# Fitting an antibody to a Rhodotorula cupin protein

One phenylalanine, on a strand of the target, sits at the middle of this site, with loops from both antibody chains gathered around it. The target is an (S)-ureidoglycine aminohydrolase cupin domain-containing protein from Rhodotorula, possibly just one domain of it.

Target sequence: MSTTQTIQITKAVASQPLIDGFPGGQLLDFAAFPSSSGPATAGVYRNLGNVPQFDVAGYPEDEFKYVIDGEMAVVQGGKEMVALAGDLVYIPKGAAFTVLPTVFTAVFFSARAPAFTKAPRFSAQL

Starting antibody Fv: VH: EVQLEESGGGLVTPGGSLRLSCAASGYTFDAGMISWVRQTPEKRLEWVAFIIPFIGLMSYPDTVKGRFTISRDDAKNTLYLQMSSLQSEDTAMYYCTRDKFDSADYWGRGTTLTVSS VL: QAVVTQESALTTSPGETVTLTCRSSTGAITEDTFRNWVQEKPDHLFTGLIGARSNRFAGVPVRFSGSLIGGKAALTITGAQTEDEAIYFCALLNITAIVFGGGTKLTVL

This is the structural model for those sequences.
């Protein structure tokens, strides 16, 4: 298999059936590449709003979320912060915060290897 | 193939401390949930700690909170459970588990902890 | 805190269909709270069977199926085999807690 430098377009990412990541959160990783500072992964995340709020003691990697629908709400340092559609959120590695049980969908870019894939059938394309 | 092997169990007097280890092969800690679960002499299963690494969540039941700490060393591919202030009701077989929710749930063979005077 | 209740024991025969149930004291078990079914065989051999959304794990015989019916989780063994004699646990997960049922001892005579 030769390496290709082909542009990859993943269409309709917000409409794709997502898989369970953890209770209350679904996602799909749809693109990844290696880099000198480690792998990077892009995907879509949906917060279902159907579990109690919970605390994140230290976020495991640097991540951007771009909210495409709904409301992302967190509490950090006693302050509620809300991101709406069109807002960009940066979550630094190690950040501690509380996730509120709101409903939202976001595209993310995360400094991690891909882990939430449906099928490896097209390993040479996404 | 995923394999999990617990070690470090033994006999401890009440108030003592012990660290359990779980050596893992055939997987990476990148998704799902990793946990310590114990089976009591009465054959009840109880979770004692878990991590959901993807979101940095660590969780403990009230019965062990403040006494038990789950941790991992990714370079050694090893999960730990540090236990302190051990009580007789902590006597159990301890298992490490790797749960990918909708696709897999792997269990080790367990290691025995006995807390007795 | 939730209490998860299972039948303590059930007896079946080879070739029979048997259903084990799992109920929560806090309300109906849903796709968002159900975690898994786990089989325990002698000497402390635990094997996951059914996970979220009633997905059967790889390597688990097709005679095992999971479902959510009437607010309960159910594990159905269609055509039970003698090697299915074991203890079966269900578990729930709500993001911060895992609650196991007491386990059902299945005897296959």

Every structure and outcome here is computed, and no affinity is measured. HC and LC mark the antibody's heavy and light chains, each numbered sequentially. Each design makes its swaps on the best design so far, the incumbent, and is compared with it.

That phenylalanine is target F22. At the start it touches HC I52, F54, I55 and F101 and LC I95. Nearby, target D20 forms a salt bridge with LC R53 and lies close to the like-charged HC D102.

## The light chain and the aromatic patch

If we make LC L93→W and LC I95→Y, would you expect a stronger or a weaker binder?

Prediction: Far weaker. In the incumbent, LC L93 rests on target P23, and LC I95 fits among target F22, P23, V51 and F54. With both enlarged to aromatics, no reliable placement emerges. Crowding is plausible, but we cannot assign it to either swap. The starting design stays.

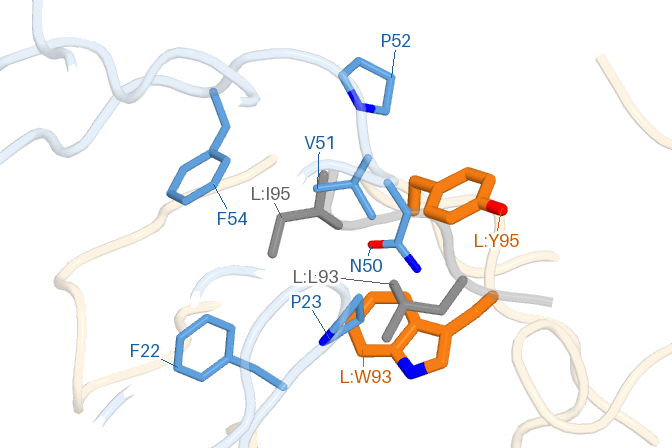
LC I95→Y and L93→W near target F22, P23, V51 and F54, with old side chains gray, new ones orange and target residues blue. The close-ups each come from a single predicted structure, whose polar contacts are dashed; a bond that most other predictions lack is treated as absent in the text.

Would HC G56→N, LC I95→V and LC T96→V together be a step backward?

Prediction: Yes, modelled binding worsens greatly. The incumbent's HC G56 makes a backbone hydrogen bond with target A57, while LC I95 and T96 both touch target F54. The variant has no dependable bound structure, so we cannot see which contact fails. We keep the incumbent.

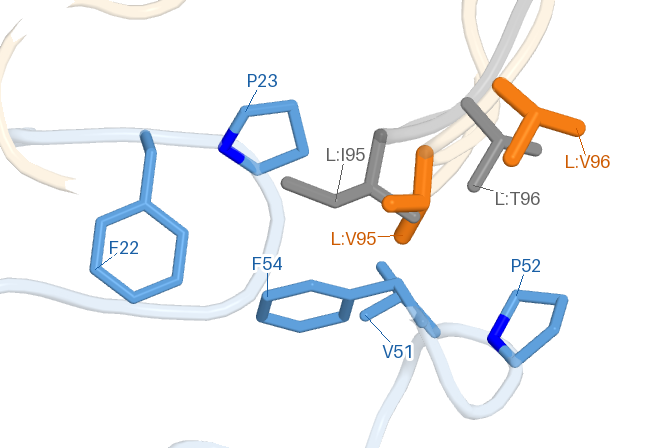
LC I95→V and T96→V near target F22, V51 and F54.

Might HC S103→E with LC F34→H make this a weaker binder?

Prediction: No, stronger in fact. Neither old residue has a steady target contact. Now LC H34 lies against target D20 and P23, and HC E103 brushes target R121. A small polar ring may suit an aspartate's neighborhood better than phenylalanine does, though the swaps share the credit. LC N94 also reaches target P52, while HC A31 leaves target F116 and LC L93 loosens from target P23. Both swaps carry forward.

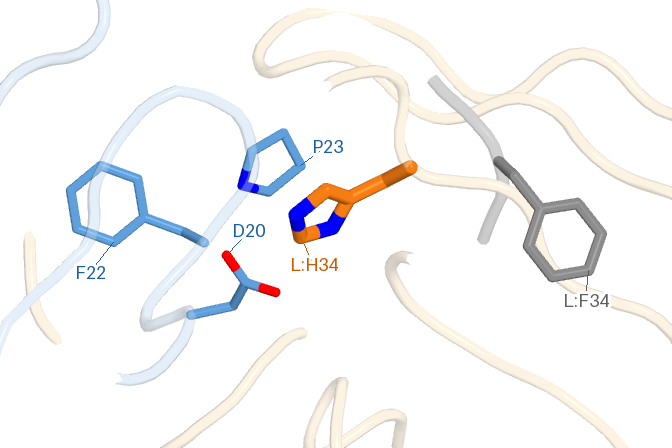
LC F34→H beside target D20, F22 and P23.

Is the combination of HC D102→Y, LC L93→A and LC I95→W expected to enhance affinity or reduce it?

Prediction: It is expected to reduce it sharply. HC D102 and LC L93 only graze the target in the incumbent, whereas LC I95 is seated against target F22, V51 and F54. The variant cannot be placed with confidence. This is another collapse with an aromatic at LC 95, which suggests limited room without proving it. Nothing carries forward.

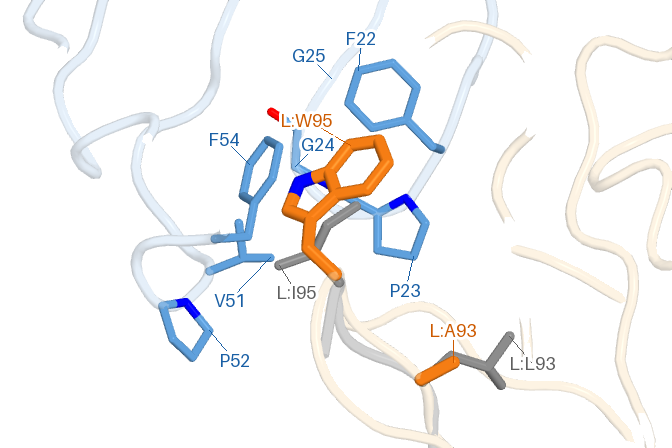
LC I95→W and L93→A laid onto the earlier design's pose, near target F22, P23, V51 and F54.

## The heavy chain's central loops

Does HC F54→L leave the target bound more firmly than the incumbent does?

Prediction: Yes, more firmly. Leucine meets the same partners as phenylalanine: target F22, L27, R112 and F116. Around it, HC A31 regains target F116, HC M33 reaches target P23 and HC F101 meets target D20, although the LC gives up some packing. The smaller hydrophobe may let the heavy chain settle more snugly. This swap earns the credit alone, and we keep it.

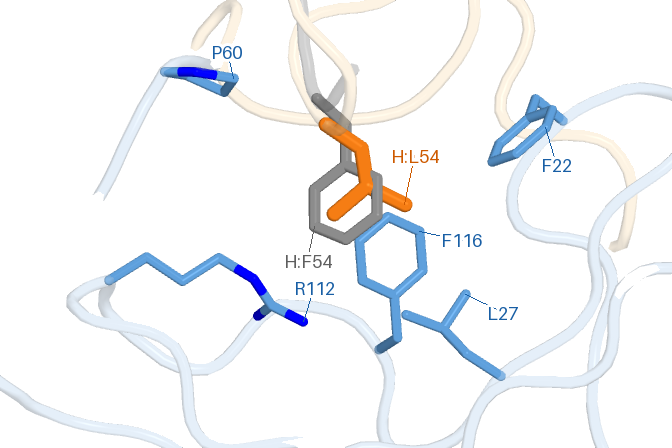
HC F54→L among target F22, L27, R112 and F116.

With HC G56→N, K100→T and D102→R, would you call the result stronger or weaker?

Prediction: Stronger. HC G56 only skims the target at this stage, but N56 hydrogen-bonds to the backbone of target G58 and rests on target P60. HC T100 gives up the lysine's bond to the backbone of target A115. HC R102, replacing an aspartate that hardly reaches target I19, lies along that residue and bonds to the backbone of target T117, K118 and A119.

Arginine's long arm and hydrogen-bond donors suit an exposed loop backbone, and the swap also removes a negative charge near target D20. HC E103 now engages target P120 and the backbone of R121, and LC H34 hydrogen-bonds to target D20. All three swaps carry forward, with their separate shares unknown.

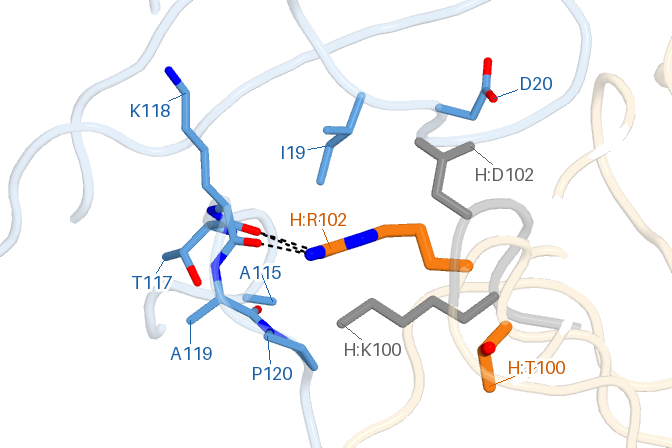
HC D102→R and K100→T near target I19, A115, T117, K118 and A119.

## The rim of the site

Would HC F29→L, LC D32→E and LC I95→V set the binder back?

Prediction: No, it is more like standing still. HC L29 loses the phenylalanine's contact with target R121, though HC T28 picks up a hydrogen bond there. LC E32 trades a backbone bond to target N50 for glancing contacts. LC V95 keeps isoleucine's partners, target F22, V51 and F54. Valine therefore seems tolerable here, casting some suspicion on LC T96→V in the earlier combination, although the background differs. The incumbent stays.

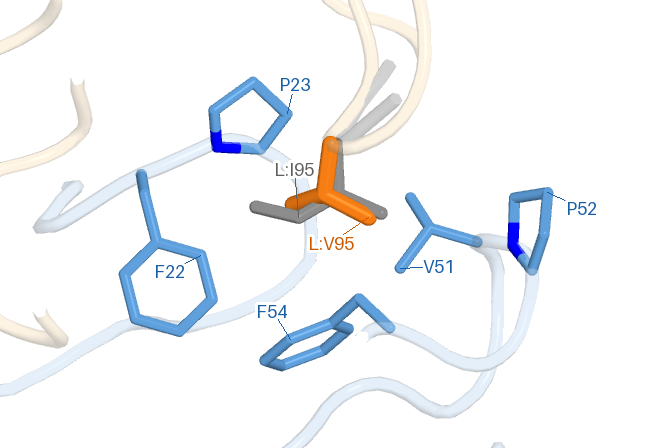
LC I95→V against target F22, V51 and F54.

Could you tell me whether HC F29→Y weakens the binder?

Prediction: Not weaker, just about equivalent. Tyrosine keeps the contact with target R121 and adds target F122, while HC F101 slips off target P23. An added contact need not bring a net gain, and we leave this swap behind.

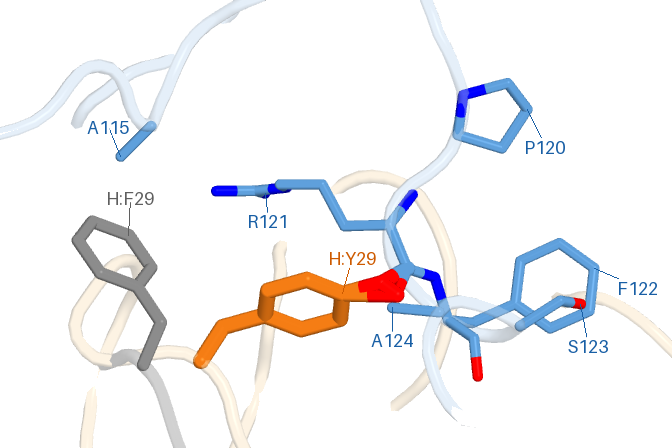
HC F29→Y beside target R121 and F122.

## CDR-H2 and its neighbors

Should HC L54→I, I55→F and R102→G be affinity-enhancing or affinity-reducing?

Prediction: Strongly reducing. HC I54 keeps target F22 and F116 but loses L27, perhaps because isoleucine branches closer to the backbone. HC F55 adds target V56 and Y59 to its predecessor's partners, F22 and F54. HC G102 has no side chain to replace arginine's packing and backbone bonds, and the bond from LC H34 to target D20 goes too. The losses apparently outweigh the wider aromatic contact, and the incumbent holds.

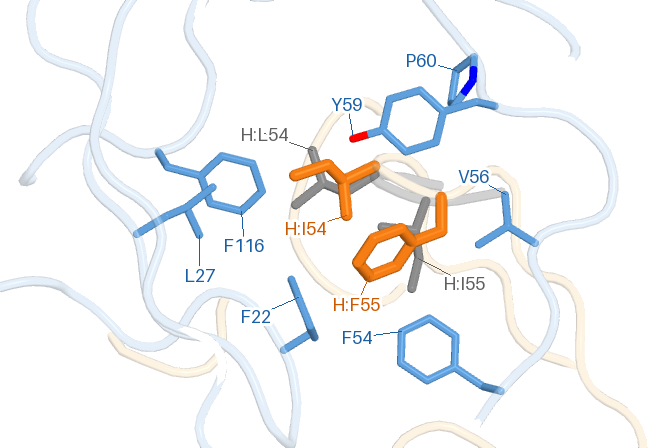
HC L54→I and I55→F near target F22, L27, F54, V56 and Y59.

Do HC I55→H, N56→K and E103→D give a firmer predicted grip on the target?

Prediction: No, a far looser one. No trustworthy complex emerges, so we must reason from the incumbent. Histidine would put polar atoms where HC I55 meets target F22 and F54. Lysine could disturb the fit of HC N56 at target G58 and P60, and aspartate may be too short to reach the backbone of target R121. Any of these could contribute, and none is kept.

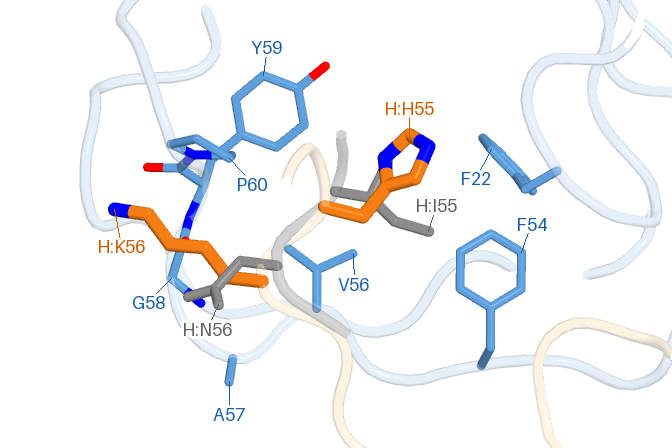
HC I55→H and N56→K laid onto the earlier design's pose, near target F22, F54, G58 and P60.

If HC F29→L is made by itself, do you expect stronger or weaker binding?

Prediction: Neither; it is comparable to before. The contact with target R121 disappears at no evident cost. Since phenylalanine, tyrosine and leucine all fare alike, this position probably carries little of the interface. HC F29 remains.

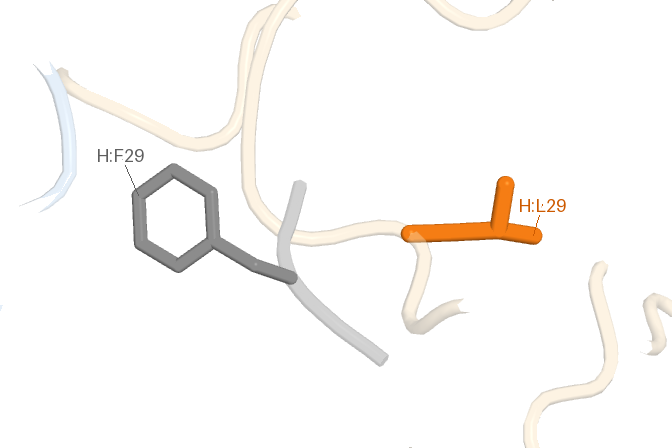
HC F29→L with the old binder laid onto the new pose and no target residue close enough to draw.

Are HC L54→F, HC R102→D and LC I95→V a step backward?

Prediction: Yes, a large one for modelled binding. HC F54 touches the same target residues as leucine, and LC V95 keeps its hydrophobic partners while adding target P23. HC D102, however, holds neither target I19 nor the T117–A119 backbone, and LC D32 loses its bond to target N50. Losing arginine is a likely cause, but leucine has already outperformed phenylalanine at HC 54, so both reversions may matter. We keep the incumbent.

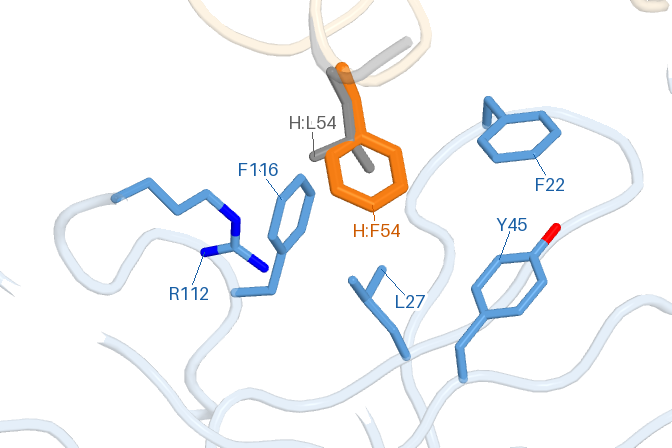
HC L54→F among target F22, L27, R112 and F116.

## The flanking loops and the target's tail

I wonder, would HC A31→S, HC L57→S and LC A97→S make a weaker binder?

Prediction: Not weaker, but stronger. HC S31 touches target F116 as alanine does. HC S57 exchanges leucine's contact with target F54 for a hydrogen bond to the backbone of target D55, a natural partner for a small hydroxyl group. LC 97 has no steady target contact before or after. Farther away, HC Y106 and W107 engage target Q125, a change the local contacts do not explain. The three serines carry forward as a group.

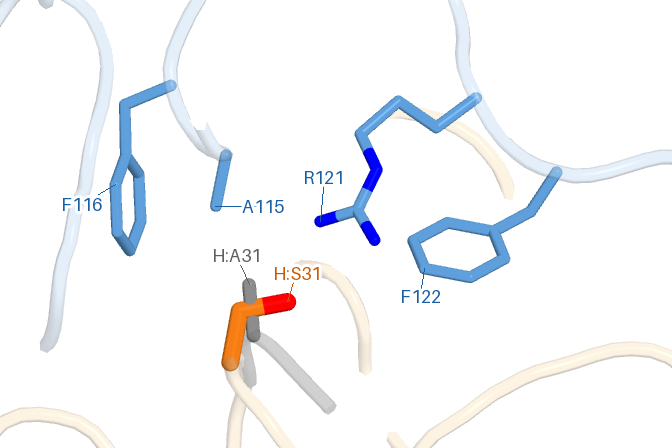
HC A31→S near target A115, F116 and R121.

Is HC R102→T alone expected to raise affinity or lower it?

Prediction: It is expected to lower it. Arginine lies along target I19 and bonds to the backbone of target T117 and A119, while threonine makes no lasting contact. HC T100 and Y106 also lose contacts with the target's tail, at F122, S123 and Q125. This swap isolates the arginine's value, and suggests that its reach helps steady the tail. HC R102 stays.

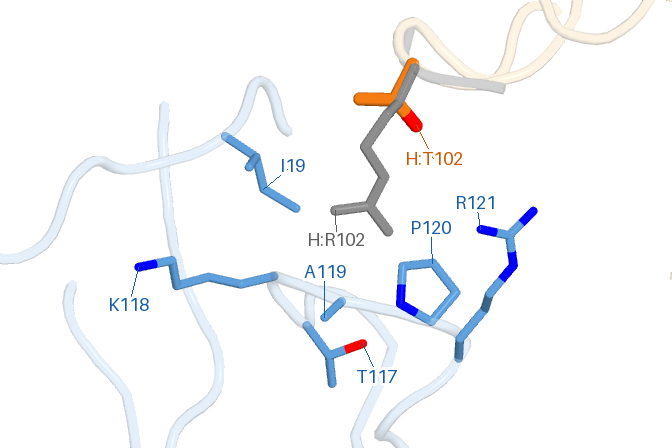
HC R102→T near target I19, T117 and A119.

Would HC Y27→A, HC N56→R and LC D32→A hold the target more firmly?

Prediction: No, less firmly. HC R56 preserves asparagine's bonds to target A57 and G58 and its contact with P60, and LC A32 sits closer against target N50. But HC A27 loses tyrosine's contact with target F122, and HC E103 and Y106 lose bonds to the tail's backbone. Removing the ring may loosen that region, though no design tests it alone. These swaps are dropped.

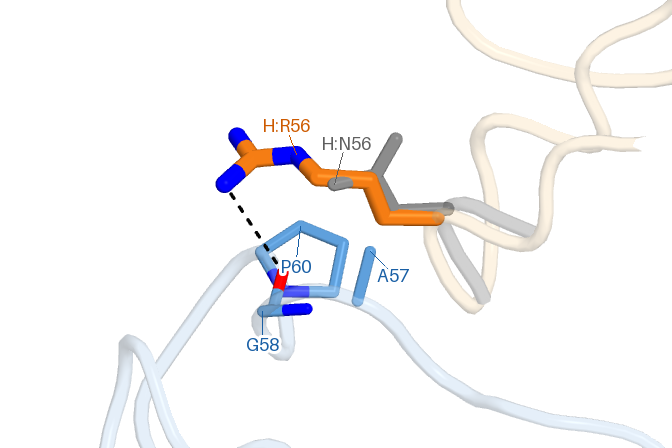
HC N56→R beside target A57, G58 and P60.

## What this target asks of a binder

The best design is the one that adds the three serines. In all it carries HC A31→S, F54→L, G56→N, L57→S, K100→T, D102→R and S103→E, with LC F34→H and A97→S. Its modelled interface is confident, and it is predicted to bind far better than the start.

Final sequence: VH: EVQLEESGGGLVTPGGSLRLSCAASGYTFDSGMISWVRQTPEKRLEWVAFIIPLINSMSYPDTVKGRFTISRDDAKNTLYLQMSSLQSEDTAMYYCTRDTFREADYWGRGTTLTVSS VL: QAVVTQESALTTSPGETVTLTCRSSTGAITEDTHRNWVQEKPDHLFTGLIGARSNRFAGVPVRFSGSLIGGKAALTITGAQTEDEAIYFCALLNITSIVFGGGTKLTVL

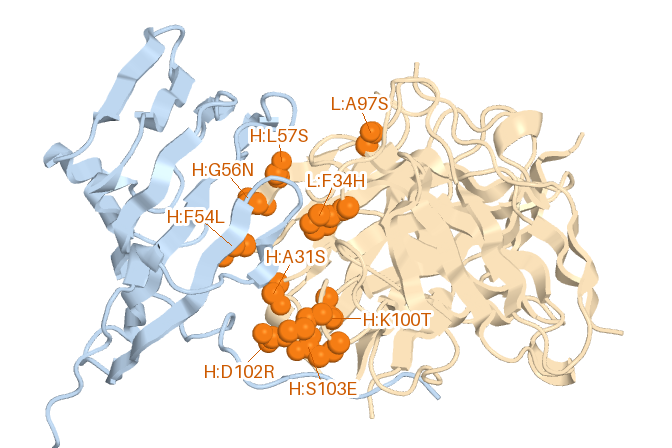
The final complex, with the target pale blue, the binder pale orange and side chains that differ from the start as orange spheres.

The predictions favor a closely fitted hydrophobic center around target F22 and F54: leucine at HC 54, isoleucine at HC 52 and 55, phenylalanine at HC 101, and isoleucine or valine at LC 95. Around it, they favor polar side chains that reach the target's backbone. Arginine at HC 102 has the most direct support. Asparagine at HC 56, serine at HC 57 and glutamate at HC 103 fit the same pattern, but are supported only in combinations. So is LC H34, which joins LC R53 at target D20. HC Y27 and Y106 cover the tail at target F122, while HC 29 tolerates several large side chains.

The predictions argue against a short side chain at HC 102 and against phenylalanine at HC 54. More tentatively, they discourage aromatics at LC 95, a polar residue at HC 55 and removing the ring at HC 27.